# Editing a minibinder against immunity protein Imm1

The surface this binder covers on Imm1, an immunity protein from Actinomycetes, is built mostly from strands and loops. It mixes aromatic and aliphatic side chains with many acidic ones. The binder is a 63-residue miniprotein with an N-terminal loop and two helices.

The target sequence, which may be one domain of the protein: MLMDETWTVEGRVGVLAPGDVVSVLRRRVDDDQRETWLTSSSGRSLAFVTNTERVMVMLLEGVGDPGEHAVDPEAEDPEEFGDGYALANGQDDEYPNGETVPFDSALMAVEHIVRTGSWPAETHWVSDR

The starting binder: SNFSKKPWTAEELEALIKEAEERYAKAMEILKSGKVDPMVVQKELFYALGLYKAFVALLKRLQ

Computed backbone of the complex, before any changes:
């Protein structure tokens, strides 16, 4: 018997359906909320932190897990830092371009994780453990 | 912050790492209290890590 994992997004009541992931994340970014957290019924979390063009996507298995994050082998200037990753606490983070992915690719990856529990096969990622 | 675009003084680097350490200590205190939403703890750890990564990135650029 398969146990389905469910997800919620910060600031929103109720289970986030996979079909709603893209619209919910886009609306938050349109409202200039560049840091979004999703949490699952199994205690996992996703960090979605964007500068509107690219996203740092991190999947964590529990509190304090260093996690896994998406990487982009095709990023231009992959070791150069992108800026504009404004966090809700007022902190501005910068990430290497290769450790972020294009905005639309991030939306699809998060939807896939919400739907299936795993990174898409086409998404490159690394463990930070 | 604009870590990639300006020269940094030793005092600014020390302030950055001190702030990262303070955020980490705060997160650990919250966790030990057992009375706070785990997501609050996770976010504080994430913020502390972000400052530490910025510090490391600046050190690499000063090489």
């Amino acid at each position: 018997m398969l146990m389905d994992e469910t997800w919620t997004v910060e600031g929103r009541v109720g289970v986030l359906a996979p079909g709603d992931v893209v619209s919910v994340l886009r609306r938050r970014v349109d409202d200039d909320q560049r840091e979004t957290w999703l949490t699952s019924s199994s205690g996992r979390s996703l960090a979605f932190v964007t500068n509107t063009e690219r996203v740092m996507v991190m999947l964590l298995e529990g509190v304090g897990d260093p996690g896994e994050h998406a990487v982009d082998p095709e990023a231009e200037d992959p070791e150069e830092f992108g800026d504009g990753y404004a966090l809700a606490n007022g902190q501005d983070d910068e990430y290497p371009n290769g450790e972020t992915v294009p905005f639309d690719s991030a939306l699809m990856a998060v939807e896939h994780i919400v739907r299936t529990g795993s990174w898409p096969a086409e998404t490159h990622w690394v463990s930070d453990r | 912050s604009n870590f990639s675009k300006k020269p940094w003084t030793a005092e600014e680097l020390e302030a950055l790492i001190k702030e990262a350490e303070e955020r980490y200590a705060k997160a650990m205190e919250i966790l030990k209290s057992g009375k706070v939403d785990p997501m609050v703890v996770q976010k504080e750890l994430f913020y502390a890590l972000g400052l530490y990564k910025a510090f490391v990135a600046l050190l690499k650029r000063l090489q």

Structures and outcomes here are computed rather than measured, with each mutant's effect inferred from how a structure predictor rates its interface. Every edit is in the binder, and each mutant is built on and compared with the baseline, the best design so far.

## Asn2Lys/Tyr47Leu

Tyr47, on the second helix, hydrogen-bonds to target Glu35 and lies against Leu87 and Asn89, while Asn2 grazes target Glu94. What happens with leucine at 47 and lysine at 2?

The mutant is predicted to bind worse, and its pose is uncertain. Leucine cannot keep the side-chain hydrogen bond, which may contribute.

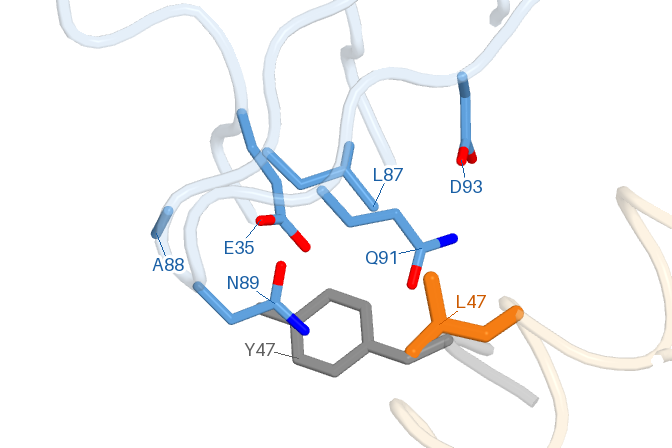
Tyr47Leu, with the old side chain gray, the new one orange, and target residues including Glu35, Leu87 and Asn89 blue. The close-ups each come from a single predicted structure, whose polar contacts are dashed; some don't hold up in repeat predictions, and the text doesn't count them.

## Arg23Thr/Pro38Leu

Arg23, on the first helix, brushes target Asn89 and Gln91, and Pro38, on the second, just reaches target Val63. Do such marginal positions matter?

Predicted binding is worse, with no reliable placement of the binder. The original light contacts do not explain why.

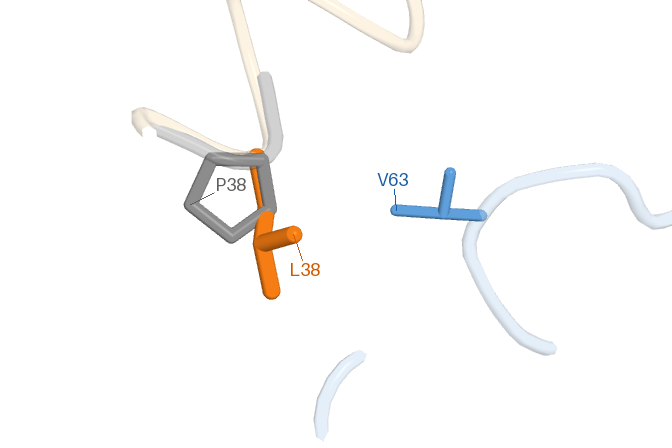
Pro38Leu beside target Val63.

## Arg23Phe/Tyr47Gln/Arg61Leu

Can glutamine take over Tyr47's bond to target Glu35 while two arginines turn hydrophobic? Arg23 skims target Asn89 and Gln91, and Arg61 skims target Phe81 and Glu94.

This combination is predicted to bind worse. No clear pose emerges, but removing positive charges near an acidic surface is a plausible cost.

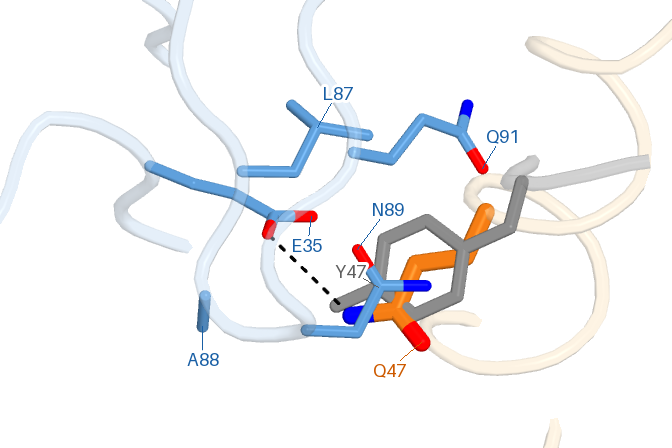
Tyr47Gln with target Glu35, Leu87, Asn89 and Gln91.

## Ser1Asn/Phe46Met/Ala57Arg

On the second helix, Phe46 nestles among target Trp37, Val49, Met56, Met58 and Leu87, and Ala57 meets target Phe81. Ser1 grazes target Asp92 and Glu94. What comes of changing all three?

The prediction is worse binding, without a settled pose. Flexible methionine may fill the hydrophobic patch less well than a flat ring.

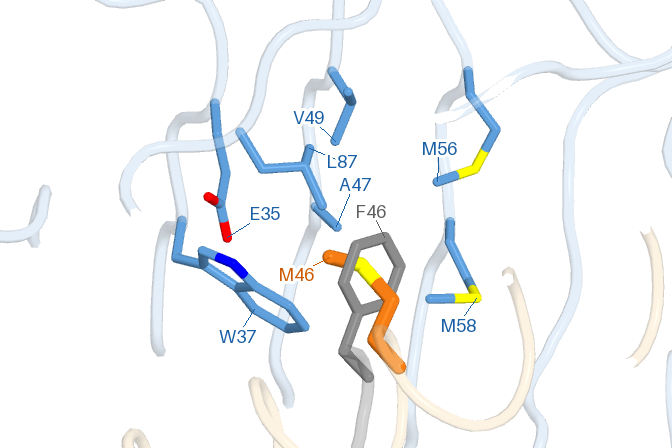
Phe46Met among target Trp37, Val49, Met56 and Met58.

## Phe3Leu/Phe46Asp

Phe3 lightly touches target Asp92 and Glu94, while Phe46 occupies the patch around target Trp37. How do leucine and aspartate fare in their places?

They are predicted to bind worse, and the binder's position is unresolved. Burying aspartate's charge among hydrophobic groups would probably be costly.

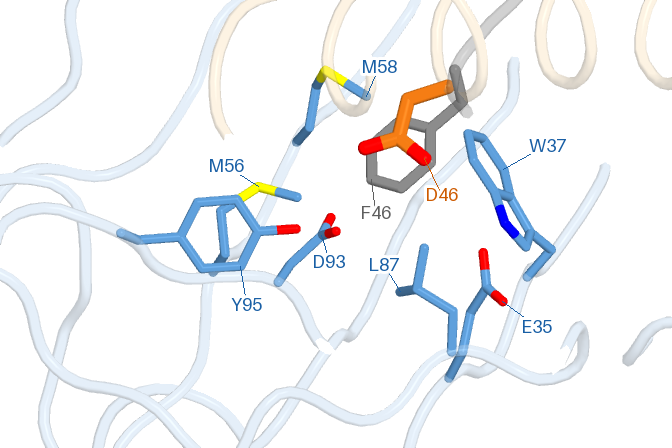
Phe46Asp with target Glu35, Trp37, Met56 and Met58.

## Lys43Tyr/Tyr47Lys/Arg61Phe

Lys43 forms a salt bridge with target Glu10 and leans on Trp37. Tyr47 bonds to target Glu35, and Arg61 brushes target Phe81 and Glu94. What if charges and rings trade places?

Binding is predicted to be worse. There is no dependable pose, though tyrosine at 43 could not preserve the salt bridge.

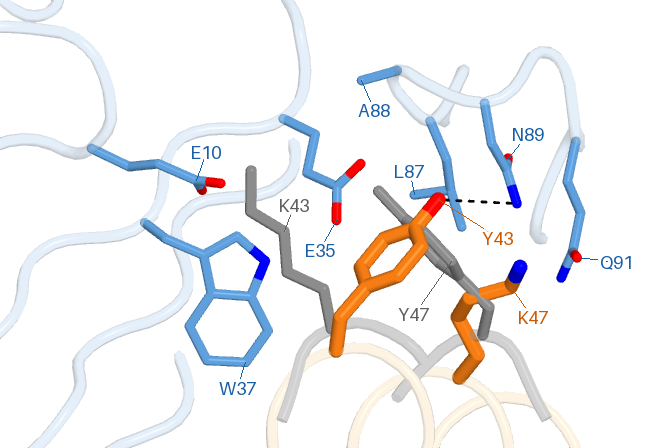
Tyr47Lys and Lys43Tyr near target Glu10, Glu35 and Trp37.

## Asn2Lys/Ala57Lys

Asn2 hardly reaches target Glu94, and Ala57 rests against target Phe81. What does a lysine at each position do?

This mutant is predicted to bind better and becomes the baseline. Lys57 keeps the contact with target Phe81 and adds a salt bridge to Glu94, while Lys2 finds no lasting partner. Lysine's long, charge-tipped chain seems suited to a ring with acidic neighbours, although the two edits are not separated.

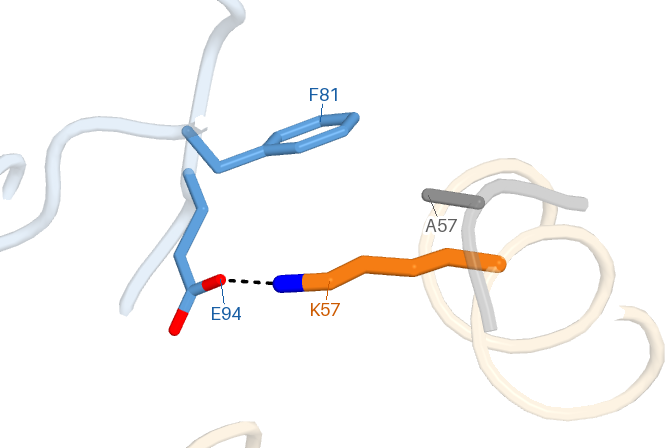
Ala57Lys with target Phe81 and Glu94.

## Lys2Asn/Pro7Asn/Leu51Met

Lys2 and Pro7, in the binder's loop, have no stable target contacts, and Leu51 lies on target Gln91. What follows from restoring Asn2 and changing the other two?

Predicted binding is far better, and all three edits carry forward. Met51 stays on target Gln91 and Asn7 has no steady partner, but the loop engages. The backbones of Asn2 and Phe3 hydrogen-bond to target Glu94, as does Ser4, which also meets target Phe81. This may outweigh the losses, which include Lys57's salt bridge. Perhaps removing proline lets the loop settle, but no edit is isolated.

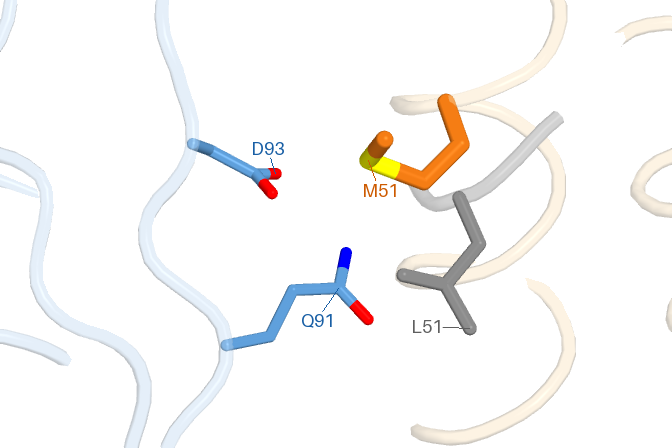
Leu51Met beside target Gln91 and Asp93.

## Phe46Met/Lys57Phe

Phe46 now contacts target Trp37, Ala47, Val49 and Met58, while Lys57 lies across target Phe81 and Pro96. Can the binder give up one ring and add another elsewhere?

It is predicted to bind far worse and has no convincing pose. Poorer packing at 46 and lost charge at 57 could both contribute.

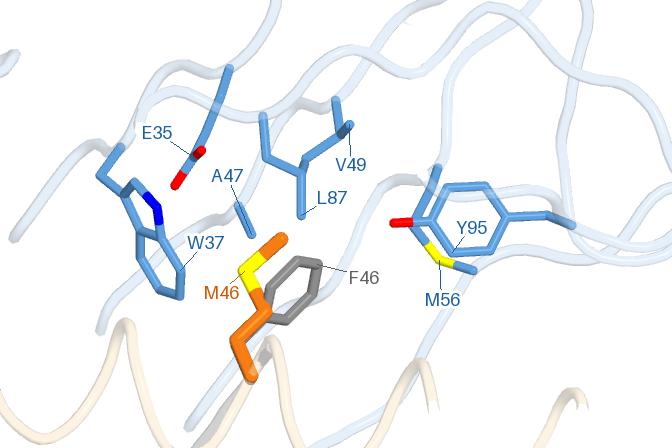
Phe46Met, laid onto the earlier design's pose, with target Trp37, Ala47 and Val49.

## Ser1Arg/Phe3Arg

Ser1's backbone bonds to target Asp83. Phe3 rests on target Asp93 and Glu94, with a backbone bond to the latter. Do arginines suit these acidic neighbours?

The pair is predicted to bind much worse. Arg1 has no persistent contact, and Arg3 only grazes target Asp92. The loop's fit apparently matters more than complementary charge.

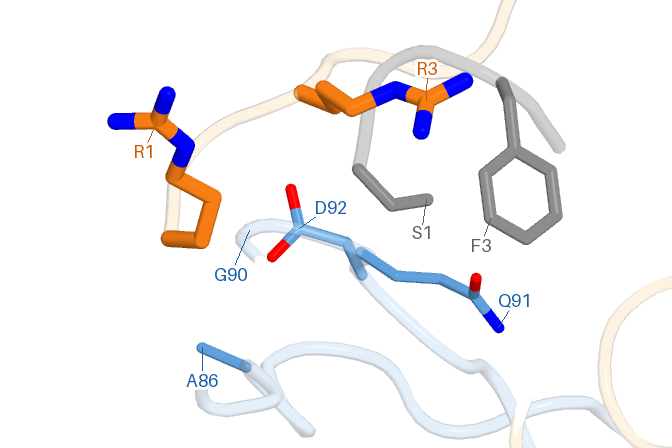
Phe3Arg and Ser1Arg near target Gln91 and Asp92, with the old binder laid onto the new pose.

## Ser1Asn/Met51Arg/Lys57Arg

Met51 touches target Gln91, and Lys57 touches target Phe81 and Pro96. How do arginines fare here, with asparagine replacing Ser1 and its backbone bond to target Asp83?

Predicted binding is about the same, so the baseline stays. Arg51 forms a salt bridge with target Asp93, and Arg57 with target Glu79 and Glu99, while Asn1 lets go. Exposed salt bridges may barely repay the cost of displacing water.

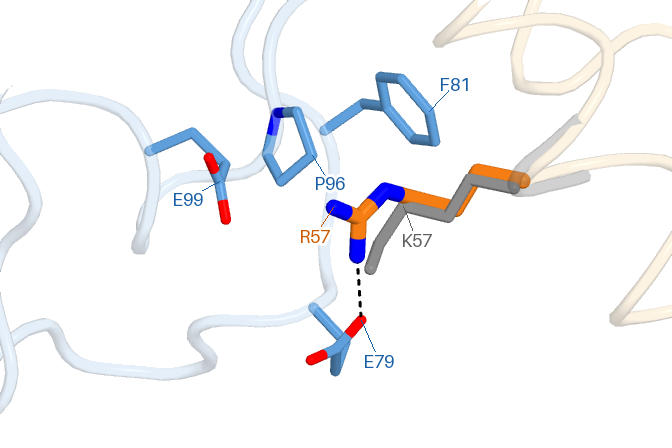
Lys57Arg with target Glu79, Phe81, Pro96 and Glu99.

## Tyr24Ala/Lys43Phe

Tyr24, on the first helix, skims target Gly64 and Pro66. Lys43 pairs with target Glu10 and lies along Trp37. What if both become nonpolar?

Far worse binding is predicted, with no trustworthy pose. As with tyrosine at 43, losing the salt bridge is a likely cost, though trimming Tyr24 could also disturb the fold.

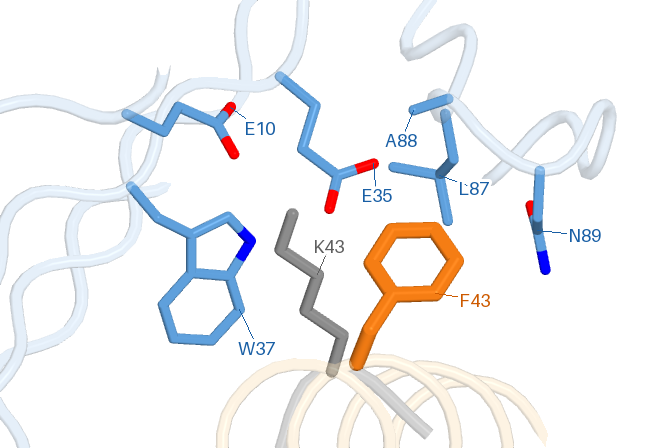
Lys43Phe, laid onto the earlier design's pose, near target Glu10, Glu35 and Trp37.

## Phe3His/Leu45Gly/Tyr47Ala

Phe3 sits on target Asp93 and Glu94, Leu45 brushes target Gly64, and Tyr47 spans target Glu35, Leu87 and Asn89. Will smaller side chains serve?

The mutant is predicted to bind far worse. His3 still meets target Glu94, but Ala47 makes only a backbone bond to target Gln91, and Ser4 loses its hold. Lost packing probably hurts, and glycine may loosen the helix.

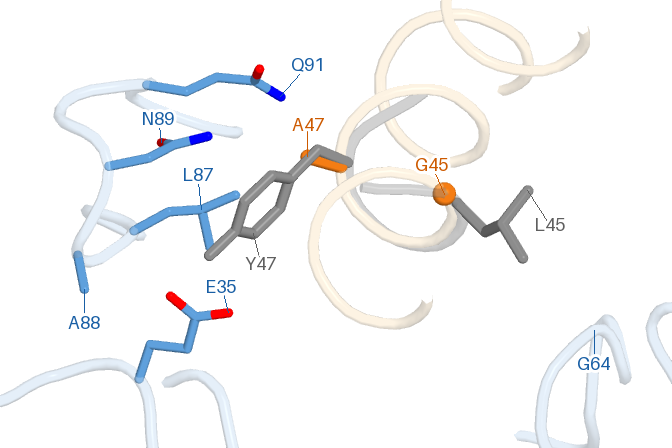
Tyr47Ala and Leu45Gly with target Glu35, Gly64, Leu87 and Gln91.

## Phe3Arg/Ser4Arg

Phe3 and Ser4 both hydrogen-bond to target Glu94, and Ser4 also touches target Phe81. What do adjacent arginines do here?

They are predicted to bind much worse. Arg3 has no stable partner and Arg4 scarcely reaches target Glu94, suggesting that these long side chains cannot keep the loop seated.

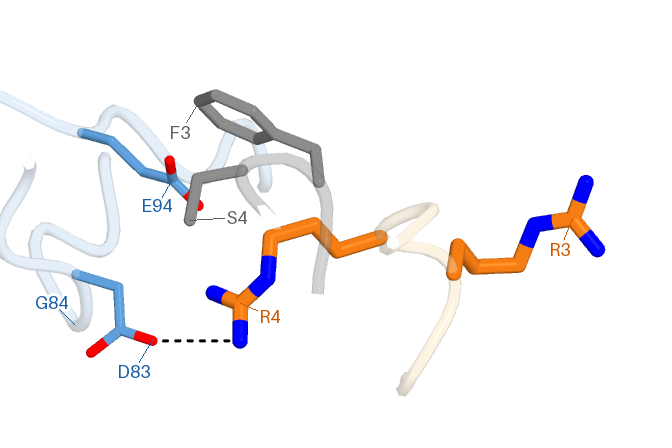
Ser4Arg and Phe3Arg near target Asp83, Gly84 and Glu94, with the old binder laid onto the new pose.

## Leu31Ala/Ala54Gln

Leu31, on the first helix, contacts target Val63, and Ala54, on the second, contacts target Phe81. What happens when one shrinks and the other grows?

Predicted binding gets worse. Ala31 loses its contact, while Gln54 bonds to the backbone of target Glu94. Phe3 comes off that same glutamate and Ser4 leaves target Phe81, so glutamine may compete with the binder's own loop.

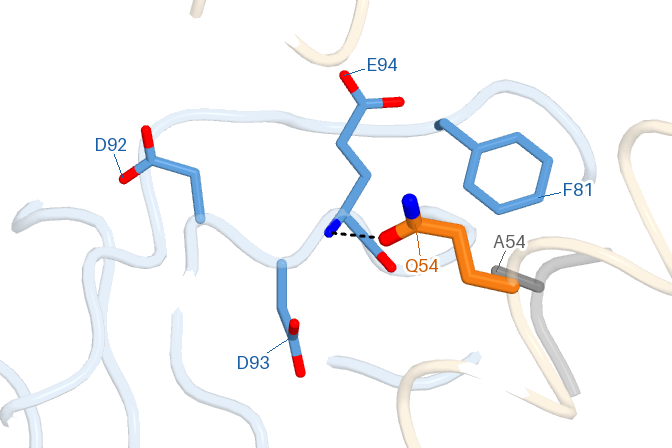
Ala54Gln with target Phe81, Asp93 and Glu94.

## Ser4Leu/Leu31Lys/Lys57Asn

Ser4 engages target Phe81 and Glu94, Leu31 meets target Val63, and Lys57 covers target Phe81 and Pro96. How does the binder take edits at all three sites?

It is predicted to bind far worse. Leu4 touches target Glu94 without a hydrogen bond, Lys31 bonds to target Val63's backbone, and Asn57 keeps only target Phe81. Bulk at 4 and a shorter, neutral residue at 57 are plausible costs.

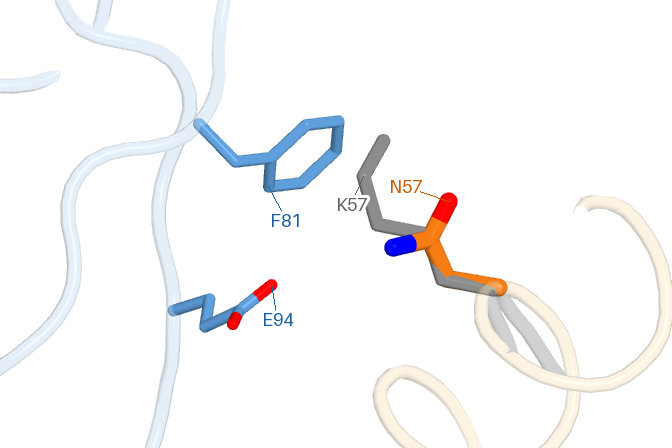
Lys57Asn beside target Phe81 and Glu94, with the old binder laid onto the new pose.

## Ser4Ala/Tyr47Arg

Ser4 hydrogen-bonds to target Glu94, and Tyr47 to target Glu35. What happens when alanine and arginine replace these hydroxyl-bearing residues?

The result is predicted to bind better and becomes the baseline. Arg47 forms a salt bridge with target Glu35, lies along Leu87 and Asn89, and bonds through its backbone to Gln91. Ala4 stays against target Phe81 and makes a backbone bond to Glu94. Arginine may offer tyrosine's reach and flat surface with added charge, though alanine could share the credit.

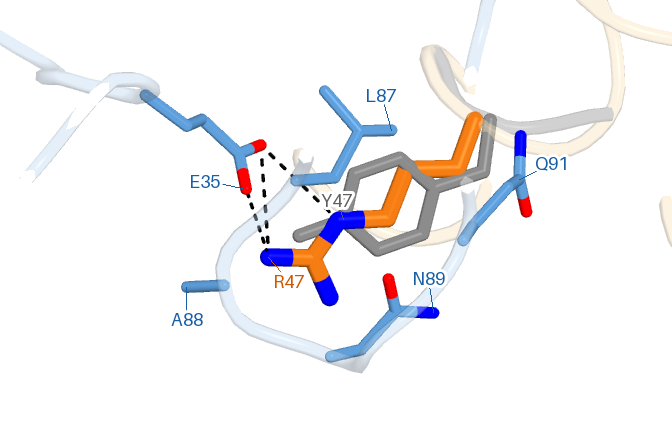
Tyr47Arg with target Glu35, Leu87, Asn89 and Gln91.

## Phe46Tyr/Leu58Gln

Phe46 sits among target Trp37, Ala47, Val49 and Met58, and Leu58 rests on target Phe81. Is there room for more polar side chains?

The prediction is far worse binding, with the pose left in doubt. Either edit could push a polar group into a hydrophobic contact.

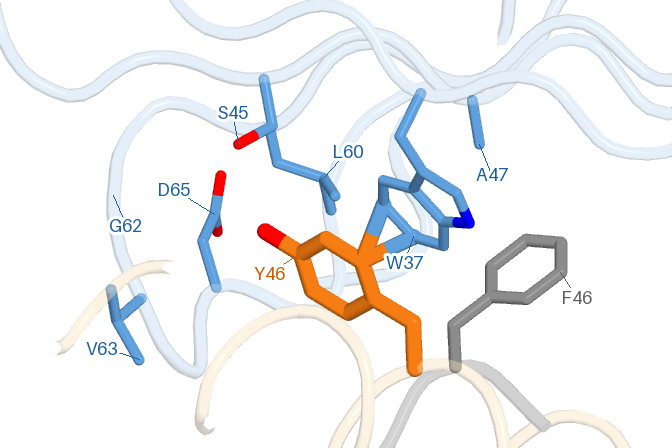
Phe46Tyr with target Trp37, Ser45, Ala47 and Leu60.

## Arg47Tyr/Lys57His

Arg47 pairs with target Glu35, and Lys57 lies on target Phe81 and Pro96. What if tyrosine returns, joined by histidine at 57?

This mutant is predicted to bind worse. Tyr47 hydrogen-bonds to target Glu35 in place of the salt bridge, while His57 keeps the packing and bonds to target Glu79. Reduced positive charge may account for the decline.

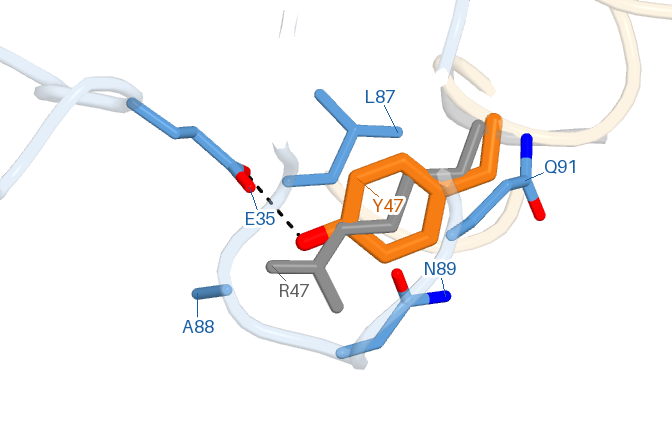
Arg47Tyr with target Glu35, Leu87, Asn89 and Gln91.

## Ser4Ala/Pro7Asn/Tyr47Arg/Leu51Met/Ala57Lys

The best design overall is the Ser4Ala/Tyr47Arg mutant, which inherits Pro7Asn, Leu51Met and Ala57Lys. It is predicted to bind far better than the starting binder, with a confidently modelled interface.

Its sequence: SNFAKKNWTAEELEALIKEAEERYAKAMEILKSGKVDPMVVQKELFRALGMYKAFVKLLKRLQ

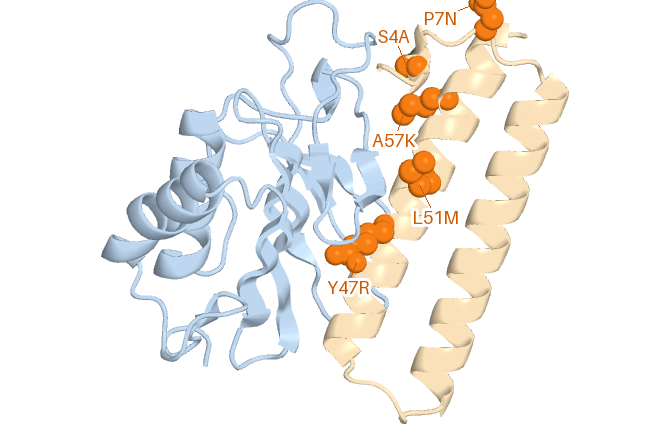
The whole final complex, with the target pale blue, the binder pale orange, and side chains that differ from the start as orange spheres.

## What Imm1 wants from a binder

The predictions favor a second helix with a hydrophobic centre and long, positive side chains around it. Binder Phe46 covers the target patch at Trp37, Val49 and Met58, while Lys43 and Arg47 pair with target Glu10 and Glu35. Lys57 and Leu58 rest on target Phe81, and arginine also appears acceptable at 57. They also favor an N-terminal loop lying close against target Glu94, with phenylalanine at 3 and a small residue at 4.

Because edits always come in groups, these preferences are inferences. The predictions argue against replacing Phe46, putting a ring at 43, shortening 47, or crowding the loop with arginines or bulk at 4. Positive charge seems most useful where it meets a target acid while preserving the packing already there.